Biochemist: The target is RNA polymerase subunit sigma-70 from Bacillota: MRSEEEIIDLIVNRDESVMSELMDKYQRPLMRLAMNMLDSEEDARECVNDTFYEVWKSVPQNRPKYLFAYSATICRHLICKRIEHDKALKRSSNVIELTSEMEQCIGREDNLPDGDEERLGELLDQFLKGVPVQKRNMFIQRYWYSEPIRTIAQLQGKSESTVKVTLHRMRKELKLFLENNDVEL

The starting minibinder is: SRERYERLQKAVIVIYVYYMGNSLSEESFEKAIEKIKEFLKRKGVSDEEAEELIAPLEQVFENAKKEQ

Computed backbone of the complex, before any changes:
């Protein structure tokens, strides 16, 4: 199989034959990502297929360093848009639902075993519940959805400078919160 | 399961932010990823699934470098 760099070069040169290799390489992990976020295998397949189309269209312009990371980011965005579209069909609202997905995770009962991932997840949930919703949304957009600062600023109606300062402070506050809860990594 | 995946996703974000802090250095990024891989290995996560969990953070790092 070709390296990610070789695949990117072929996409930039508009060689359509590379797309089958891209699908062979990424279909399974992208389906796993999509099935973790969607209830329907049919919907997941559609989002993954749309992801490959968007990679084909956008890679020449954006030239990512990490092709799978880039592809997975597109896939998460398409899944999010699909979830929001489905909610809009049931309601006439187009409010961002990123917090809604995270709030479902935050509100879950922790009746599973005492693993490190459960403790760290619970502490993150506690921390995010303790900050204003707009700051929480910025954090989620950055770390779940890998959004650039300019996109977060647009979505939140804030300046890029404000978003940068907010996230900078939140990273410091989270680290202090973890240390105050006896977390040493 | 979806619940386990979400907990792992939260955990890797926490580890990343803890080791990166506000750094943009390749050294800090490499250390953060190393610690995440060690954590995931202890949890029995395959190398393939670990790459999937790390991928959003690779994109975060690349975006942060472009934004400075």
């Amino acid at each position: 199989m070709r390296s990610e760099e070789e695949i990117i070069d072929l996409i930039v040169n508009r060689d359509e034959s590379v797309m089958s290799e891209l699908m062979d390489k990424y279909q399974r992990p992208l389906m796993r990502l999509a099935m973790n976020m969607l209830d329907s295998e049919e919907d997941a397949r559609e989002c993954v297929n749309d992801t490959f189309y968007e990679v084909w269209k956008s890679v020449p312009q954006n030239r990512p360093k990490y092709l799978f990371a880039y592809s997975a980011t597109i896939c998460r965005h398409l899944i999010c848009k699909r979830i929001e579209h489905d909610k809009a069909l049931k309601r006439s609202s187009n409010v961002i639902e990123l917090t809604s997905e995270m709030e479902q995770c935050i509100g879950r009962e922790d009746n599973l075993p005492d693993g490190d991932e459960e403790r760290l997840g619970e502490l993150l949930d506690q921390f995010l519940k303790g900050v204003p919703v707009q700051k929480r949304n910025m954090f989620i957009q950055r770390y779940w959805y890998s959004e650039p600062i300019r996109t977060i600023a647009q979505l939140q109606g804030k300046s890029e400078s404000t978003v940068k300062v907010t996230l900078h402070r939140m990273r410091k506050e989270l680290k202090l919160f973890l240390e105050n809860n006896d977390v040493e990594l | 399961s979806r619940e386990r995946y979400e907990r792992l996703q939260k955990a890797v974000i926490v580890i990343y932010v803890y080791y990166m802090g506000n750094s943009l250095s390749e050294e800090s990024f490499e250390k953060a990823i190393e610690k995440i891989k060690e954590f995931l290995k202890r949890k029995g996560v395959s190398d393939e699934e670990a790459e999937e969990l790390i991928a959003p953070l690779e994109q975060v790092f690349e975006n942060a470098k472009k934004e400075q």

Structural biologist: All structures and outcomes here come from comparing computed models, not from measurements.

Biochemist: In the binder's first helix, Glu6 grazes target Cys105. Is E6Y likely to harm binding?

Structural biologist: No, it is predicted to help, and this variant becomes the reference, the design to beat. Tyr6 rests against target Glu101 and Trp144, while binder Lys10 loses Trp144. The ring may add useful contact without being essential.

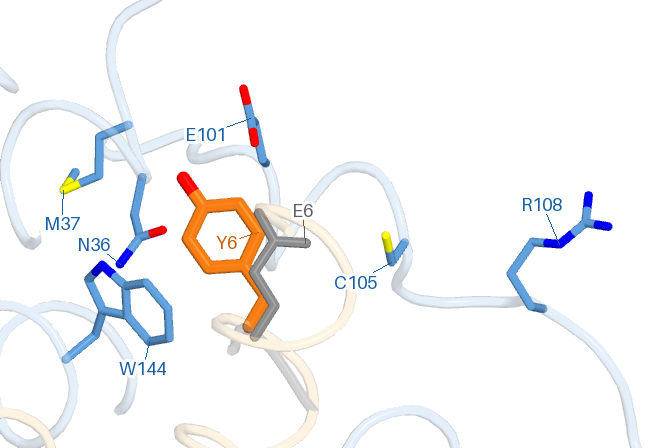
E6Y, old side chain gray and new orange, with target residues including Glu101, Cys105 and Trp144 in blue. Dashes in these pictures mark polar contacts in a single prediction; only those that persist from model to model count as bonds in the text.

Biochemist: Binder loop residue Asn22 hydrogen-bonds to target His168 and Arg171. Does N22H raise, lower or preserve binding?

Structural biologist: It preserves predicted binding, so the reference stays. His22 only brushes target His168 and Lys172, suggesting those bonds are dispensable.

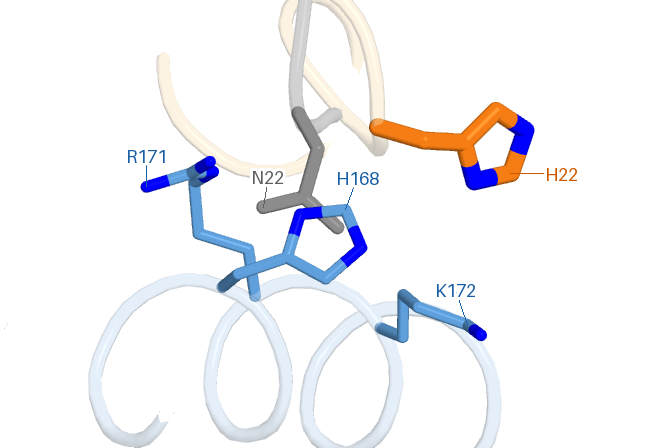
N22H beside target His168, Arg171 and Lys172.

Biochemist: Binder Tyr5 touches target Asn36, and Tyr6 touches Glu101 and Trp144. Does Y5R/Y6E make the association less stable?

Structural biologist: No, modelled stability is similar, and neither swap is kept. Arg5 approaches the like-charged target Arg32, while Glu6 meets target Cys105 and Trp144. In this pairing, position 6 apparently manages without a ring.

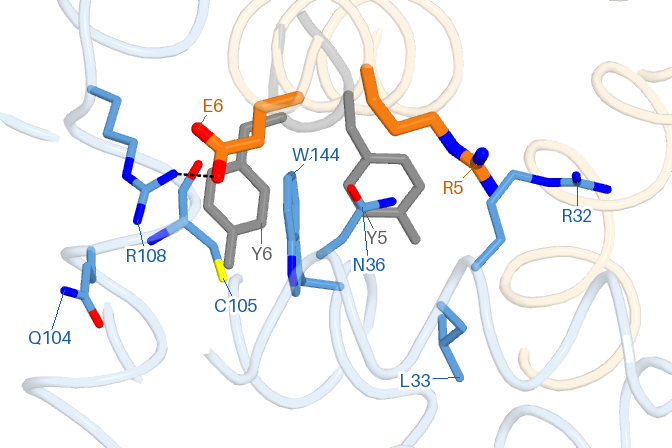
Y5R/Y6E near target Arg32, Asn36, Cys105 and Trp144.

Biochemist: Lys43, in the binder's second helix, lies against target Asp116 and Glu117. Does K43N strengthen the hold?

Structural biologist: No, predicted binding hardly moves, and lysine stays. The shorter asparagine only skims that acidic patch, so a positive charge seems optional here.

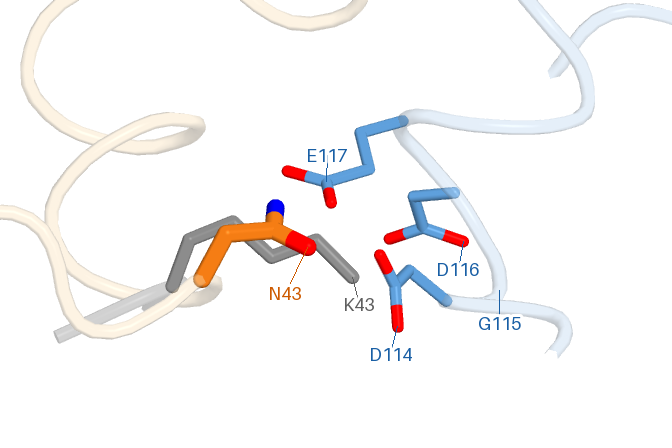
K43N with target Asp114, Asp116 and Glu117.

Biochemist: Binder Tyr5 contacts target Asn36, and Glu49, in the third helix, contacts target Arg32. Is Y5F/E49M likely to be harmful?

Structural biologist: No, it is predicted to be beneficial and becomes the reference. Neither new side chain holds a steady target contact. Elsewhere, binder Arg7 gains a salt bridge to target Glu117, while binder Arg2 loses one to Asp39. These mixed shifts don't explain the gain, and neither swap can take sole credit.

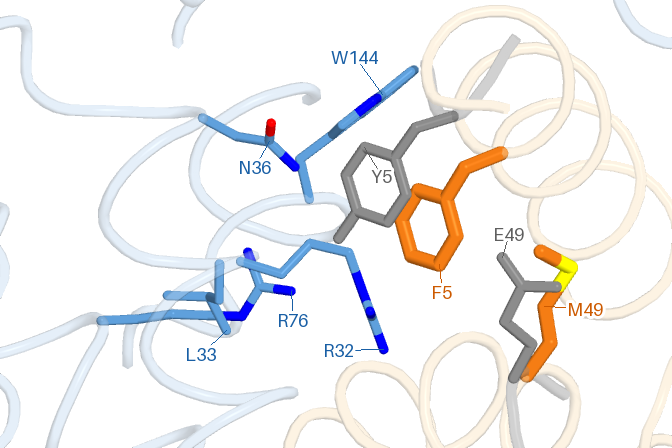
Y5F/E49M near target Arg32, Leu33 and Asn36.

Biochemist: In the binder's third helix, Glu51 grazes target Phe68, while Glu52 touches target Pro29 and Phe68 and salt-bridges Arg32. Does E51M/E52I raise, lower or preserve binding?

Structural biologist: It raises predicted binding, giving a new reference. Both side chains meet target Pro29 and Phe68. Ile52 also contacts target Arg32 and Leu33, and its backbone hydrogen-bonds to Arg76. Binder Phe5 now reaches Leu33 too. Covering this largely hydrophobic patch with nonpolar groups probably outweighs the lost salt bridge.

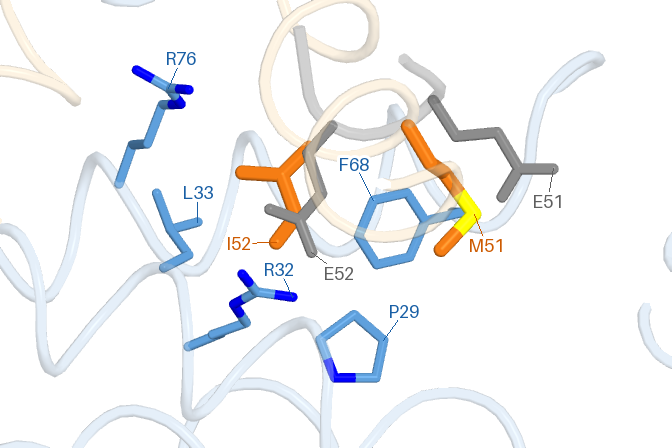
E51M/E52I with target Pro29, Arg32, Leu33, Phe68 and Arg76.

Biochemist: Binder Ile52 occupies that patch, and Lys43 now only skims target Gly115, Asp116 and Glu117. Does K43H/I52Y destabilize the association?

Structural biologist: Yes, it is predicted to be far less stable, so the reference stands. His43 touches target Glu117. Tyr52 keeps the patch contacts and hydrogen-bonds to the backbone of target Pro29, but loses the Arg76 bond. Since position 43 tolerates asparagine, I suspect tyrosine's bulk, though the swaps aren't separated.

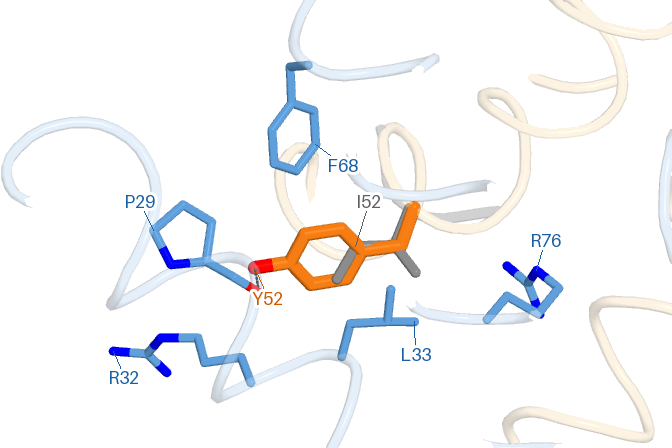
I52Y among target Pro29, Leu33, Phe68 and Arg76.

Biochemist: Binder Ala11, in the first helix, touches target Glu117 and Leu120; Ala64, in the third, grazes target Arg142. Does A11K/A64Y tighten the hold?

Structural biologist: No, computed binding is similar, and neither is kept. Lys11 contacts target Glu118 and Leu120, while Tyr64 still hardly reaches Arg142. Both sites seem to accept bulk without rewarding it.

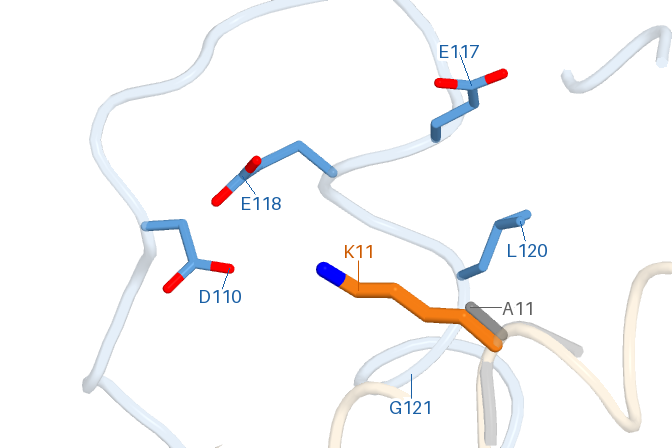
A11K beside target Glu117, Glu118 and Leu120.

Biochemist: Is K43Q likely to hurt, given binder Lys43's faint contact with the target's acidic patch?

Structural biologist: No, it is predicted to be neutral, so lysine remains. Gln43 just brushes target Glu117, which fits a peripheral role.

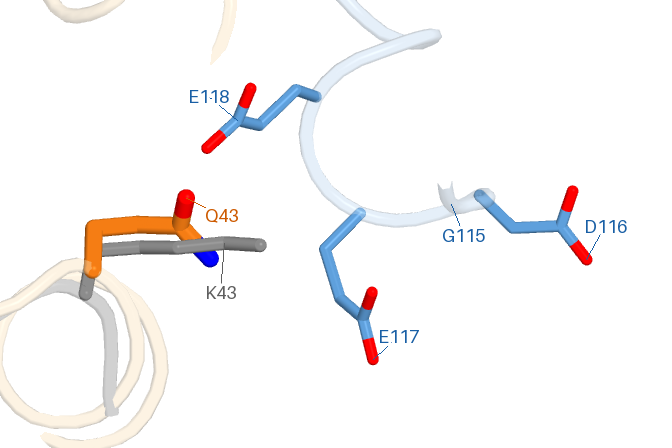
K43Q near target Asp116 and Glu117.

Biochemist: Binder Ile15, in the first helix, contacts target Leu120 and Leu185; Glu48, in the third, salt-bridges target Arg28 and Arg32. What does I15L/E48D do to binding?

Structural biologist: It preserves modelled binding, leaving the reference unchanged. Leu15 meets the same leucines, and the shorter Asp48 keeps the Arg28 bridge but loses Arg32. Similar chemistry apparently suffices.

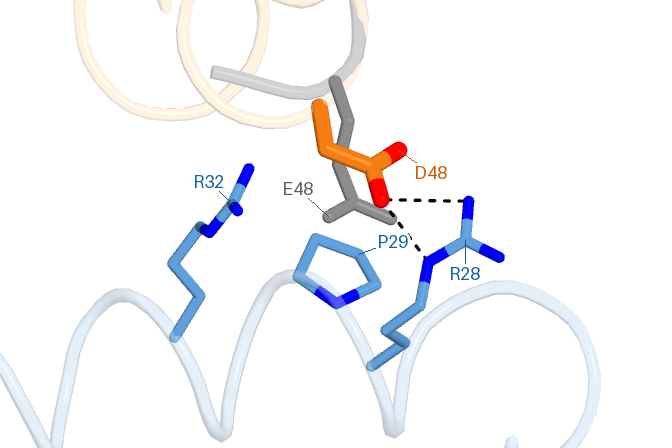
E48D with target Arg28, Pro29 and Arg32.

Biochemist: Binder loop residue Gly21 grazes target Arg171, and third-helix Glu58 touches target Tyr66. Does G21A/E58Q make the complex less stable?

Structural biologist: No, predicted stability is comparable, and neither is adopted. Gln58 retains Tyr66, and Ala21 meets target Arg171 and Lys175, but binder Asn22 loses its hydrogen bonds to the target. These loop contacts may count for little.

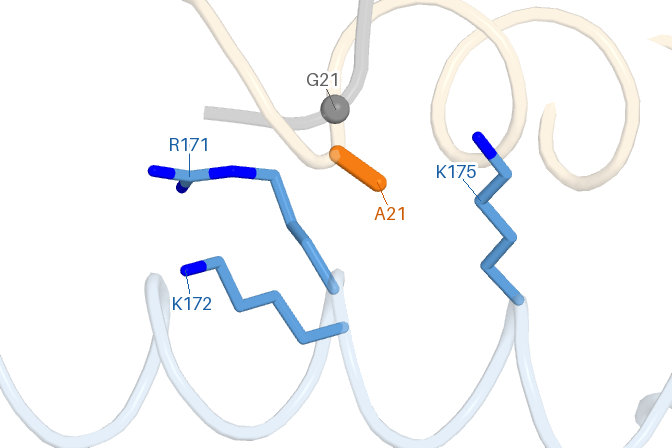
G21A beside target Arg171, Lys172 and Lys175.

Biochemist: Binder Asn22 bonds to target His168 and Arg171, and Ala64 skims target Arg142. Does N22Q/A64V strengthen binding?

Structural biologist: No, expected binding stays about level, so the reference holds. Gln22 keeps the His168 bond alone, and Val64 still scarcely meets Arg142, probably burying little extra surface.

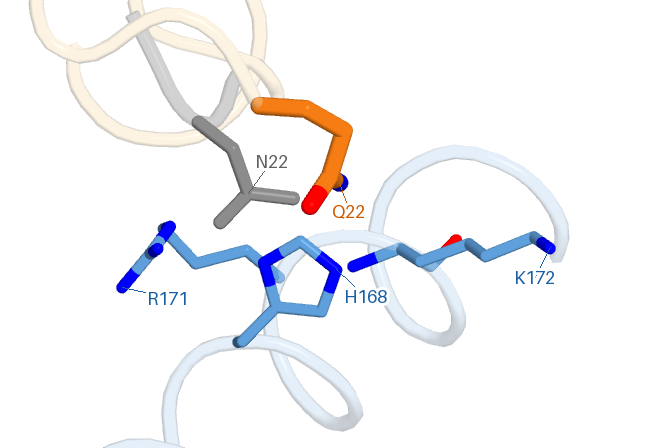
N22Q near target His168 and Arg171.

Biochemist: Binder Phe5 now nestles against target Leu33, Asn36, Met37 and Trp144; second-helix Glu26 salt-bridges target Lys65. Is F5W/E26D likely to be harmful?

Structural biologist: No, the prediction is neutral, and neither is kept. Trp5 adds target Arg76, while the shorter Asp26 loses the bridge. The effects could be small or could cancel.

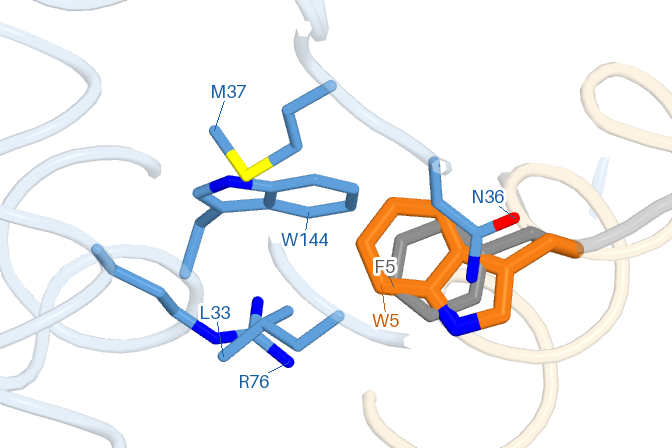
F5W among target Leu33, Met37, Arg76 and Trp144.

Biochemist: Binder Lys43 skims the acidic patch, and Met51 covers target Pro29 and Phe68. Does K43R/M51E raise, lower or preserve binding?

Structural biologist: It preserves predicted binding, and the reference stays. Arg43 salt-bridges target Glu117, while Glu51 keeps only Phe68. Unless that bridge masks a loss, isoleucine probably matters more than methionine in the earlier E51M/E52I gain.

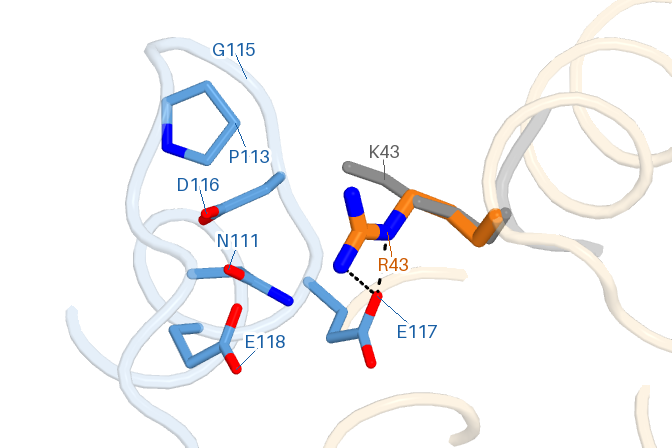
K43R with target Asp116, Glu117 and Glu118.

Biochemist: Lys66, near the end of the binder's third helix, brushes target Asn62. Does K66N destabilize the association?

Structural biologist: No, computed stability is much the same, and lysine stays. Asn66 has no lasting target contact, but there is probably little to lose.

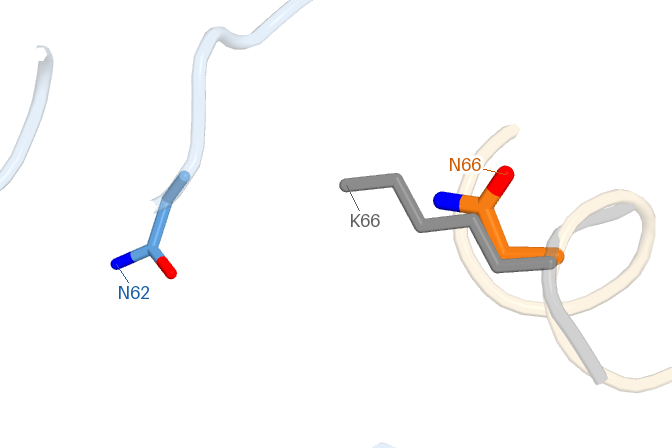
K66N with target Asn62.

Biochemist: Binder Phe5 lies against target Leu33, Asn36, Met37 and Trp144. Does F5N strengthen the hold?

Structural biologist: No, predicted binding is roughly unchanged, and phenylalanine remains. Asn5 keeps only target Asn36, adding a hydrogen bond to it. That may compensate, or the ring may contribute less than its contacts suggest.

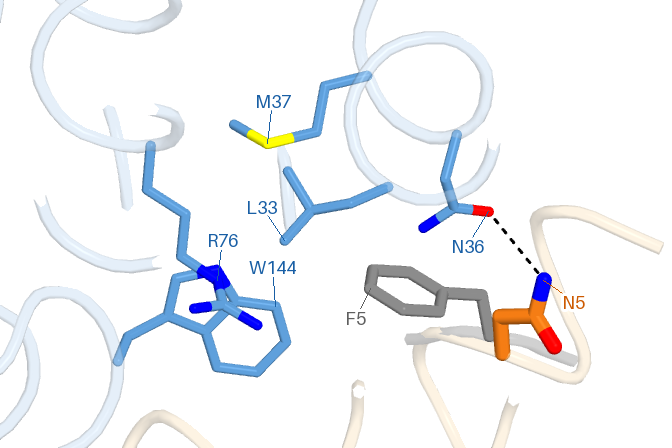
F5N beside target Leu33, Asn36, Met37 and Trp144.

Biochemist: Binder Ala11 touches target Glu117 and Leu120, and Met51 touches target Pro29 and Phe68. Is A11S/M51E likely to hurt?

Structural biologist: No, it is modelled as neutral and isn't adopted. Ser11 keeps Leu120 and hydrogen-bonds to Glu117's backbone, while Glu51 retains Phe68. Again, methionine seems dispensable.

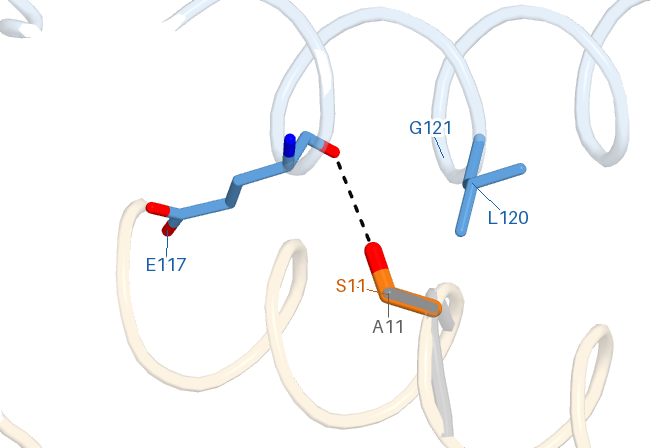
A11S near target Glu117, Leu120 and Gly121.

Biochemist: Binder Tyr6 contacts target Trp144, and third-helix Val60 contacts target Arg142, Tyr143 and Ser146. Does Y6F/V60A raise, lower or preserve binding?

Structural biologist: It preserves predicted binding, so the reference stands. Phe6 keeps Trp144 and adds target Met102, while Ala60 only grazes Arg142 and Ser146. Packing gained at one site may offset packing lost at the other.

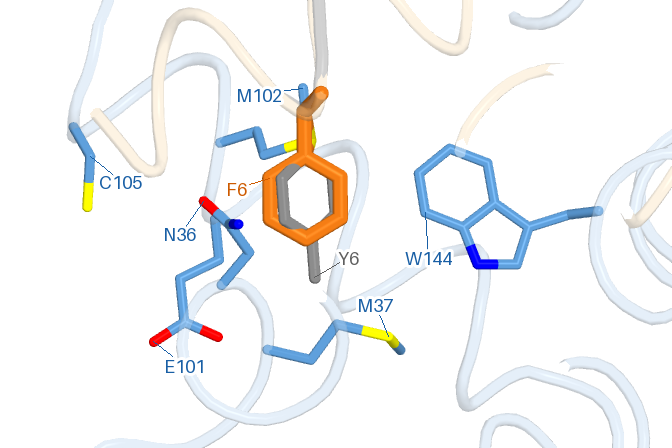
Y6F with target Met102 and Trp144.

Biochemist: Which design is best overall?

Structural biologist: The one carrying Y5F/E6Y/E49M/E51M/E52I, predicted to bind far better than the start, with a confidently modelled interface: SRERFYRLQKAVIVIYVYYMGNSLSEESFEKAIEKIKEFLKRKGVSDEMAMILIAPLEQVFENAKKEQ

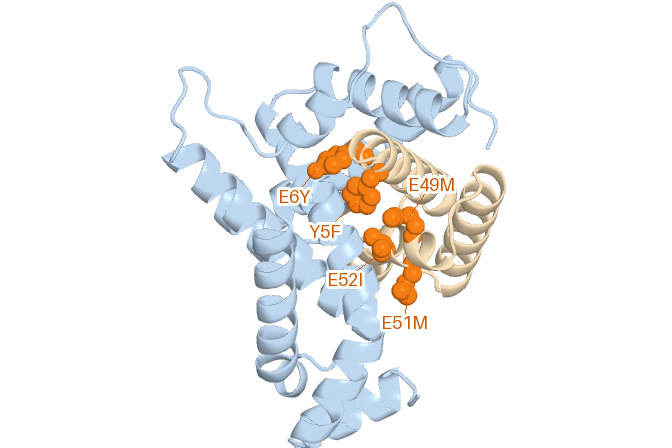
The final complex, target pale blue and binder pale orange, with side chains that differ from the start as orange spheres.

Biochemist: What does this target want from a binder?

Structural biologist: The predictions favor nonpolar cover for target Pro29, Leu33 and Phe68, most plausibly through isoleucine at binder position 52. Tyr6 beside target Trp144 and the Phe5/Met49 pair also help on arrival, although binder positions 5, 6 and 51 accept polar replacements.

The binder's first helix supplies a hydrophobic face, with Ile13, Val14, Ile15, Val17 and Tyr18 against target residues including Leu120, Tyr143, Leu178 and Leu185. Around it, binder Arg2, Lys10, Glu48 and Glu67 pair with target Asp39, Asp125, Arg28 and Arg142, respectively. Most of these positions are never swapped, so their importance is inferred from structure alone.

The predictions offer little reward for the changes at binder positions 21, 22, 43, 64 and 66. They strongly disfavor K43H/I52Y, most likely because position 52 suits a compact hydrophobic side chain better than a bulky, polar-tipped ring.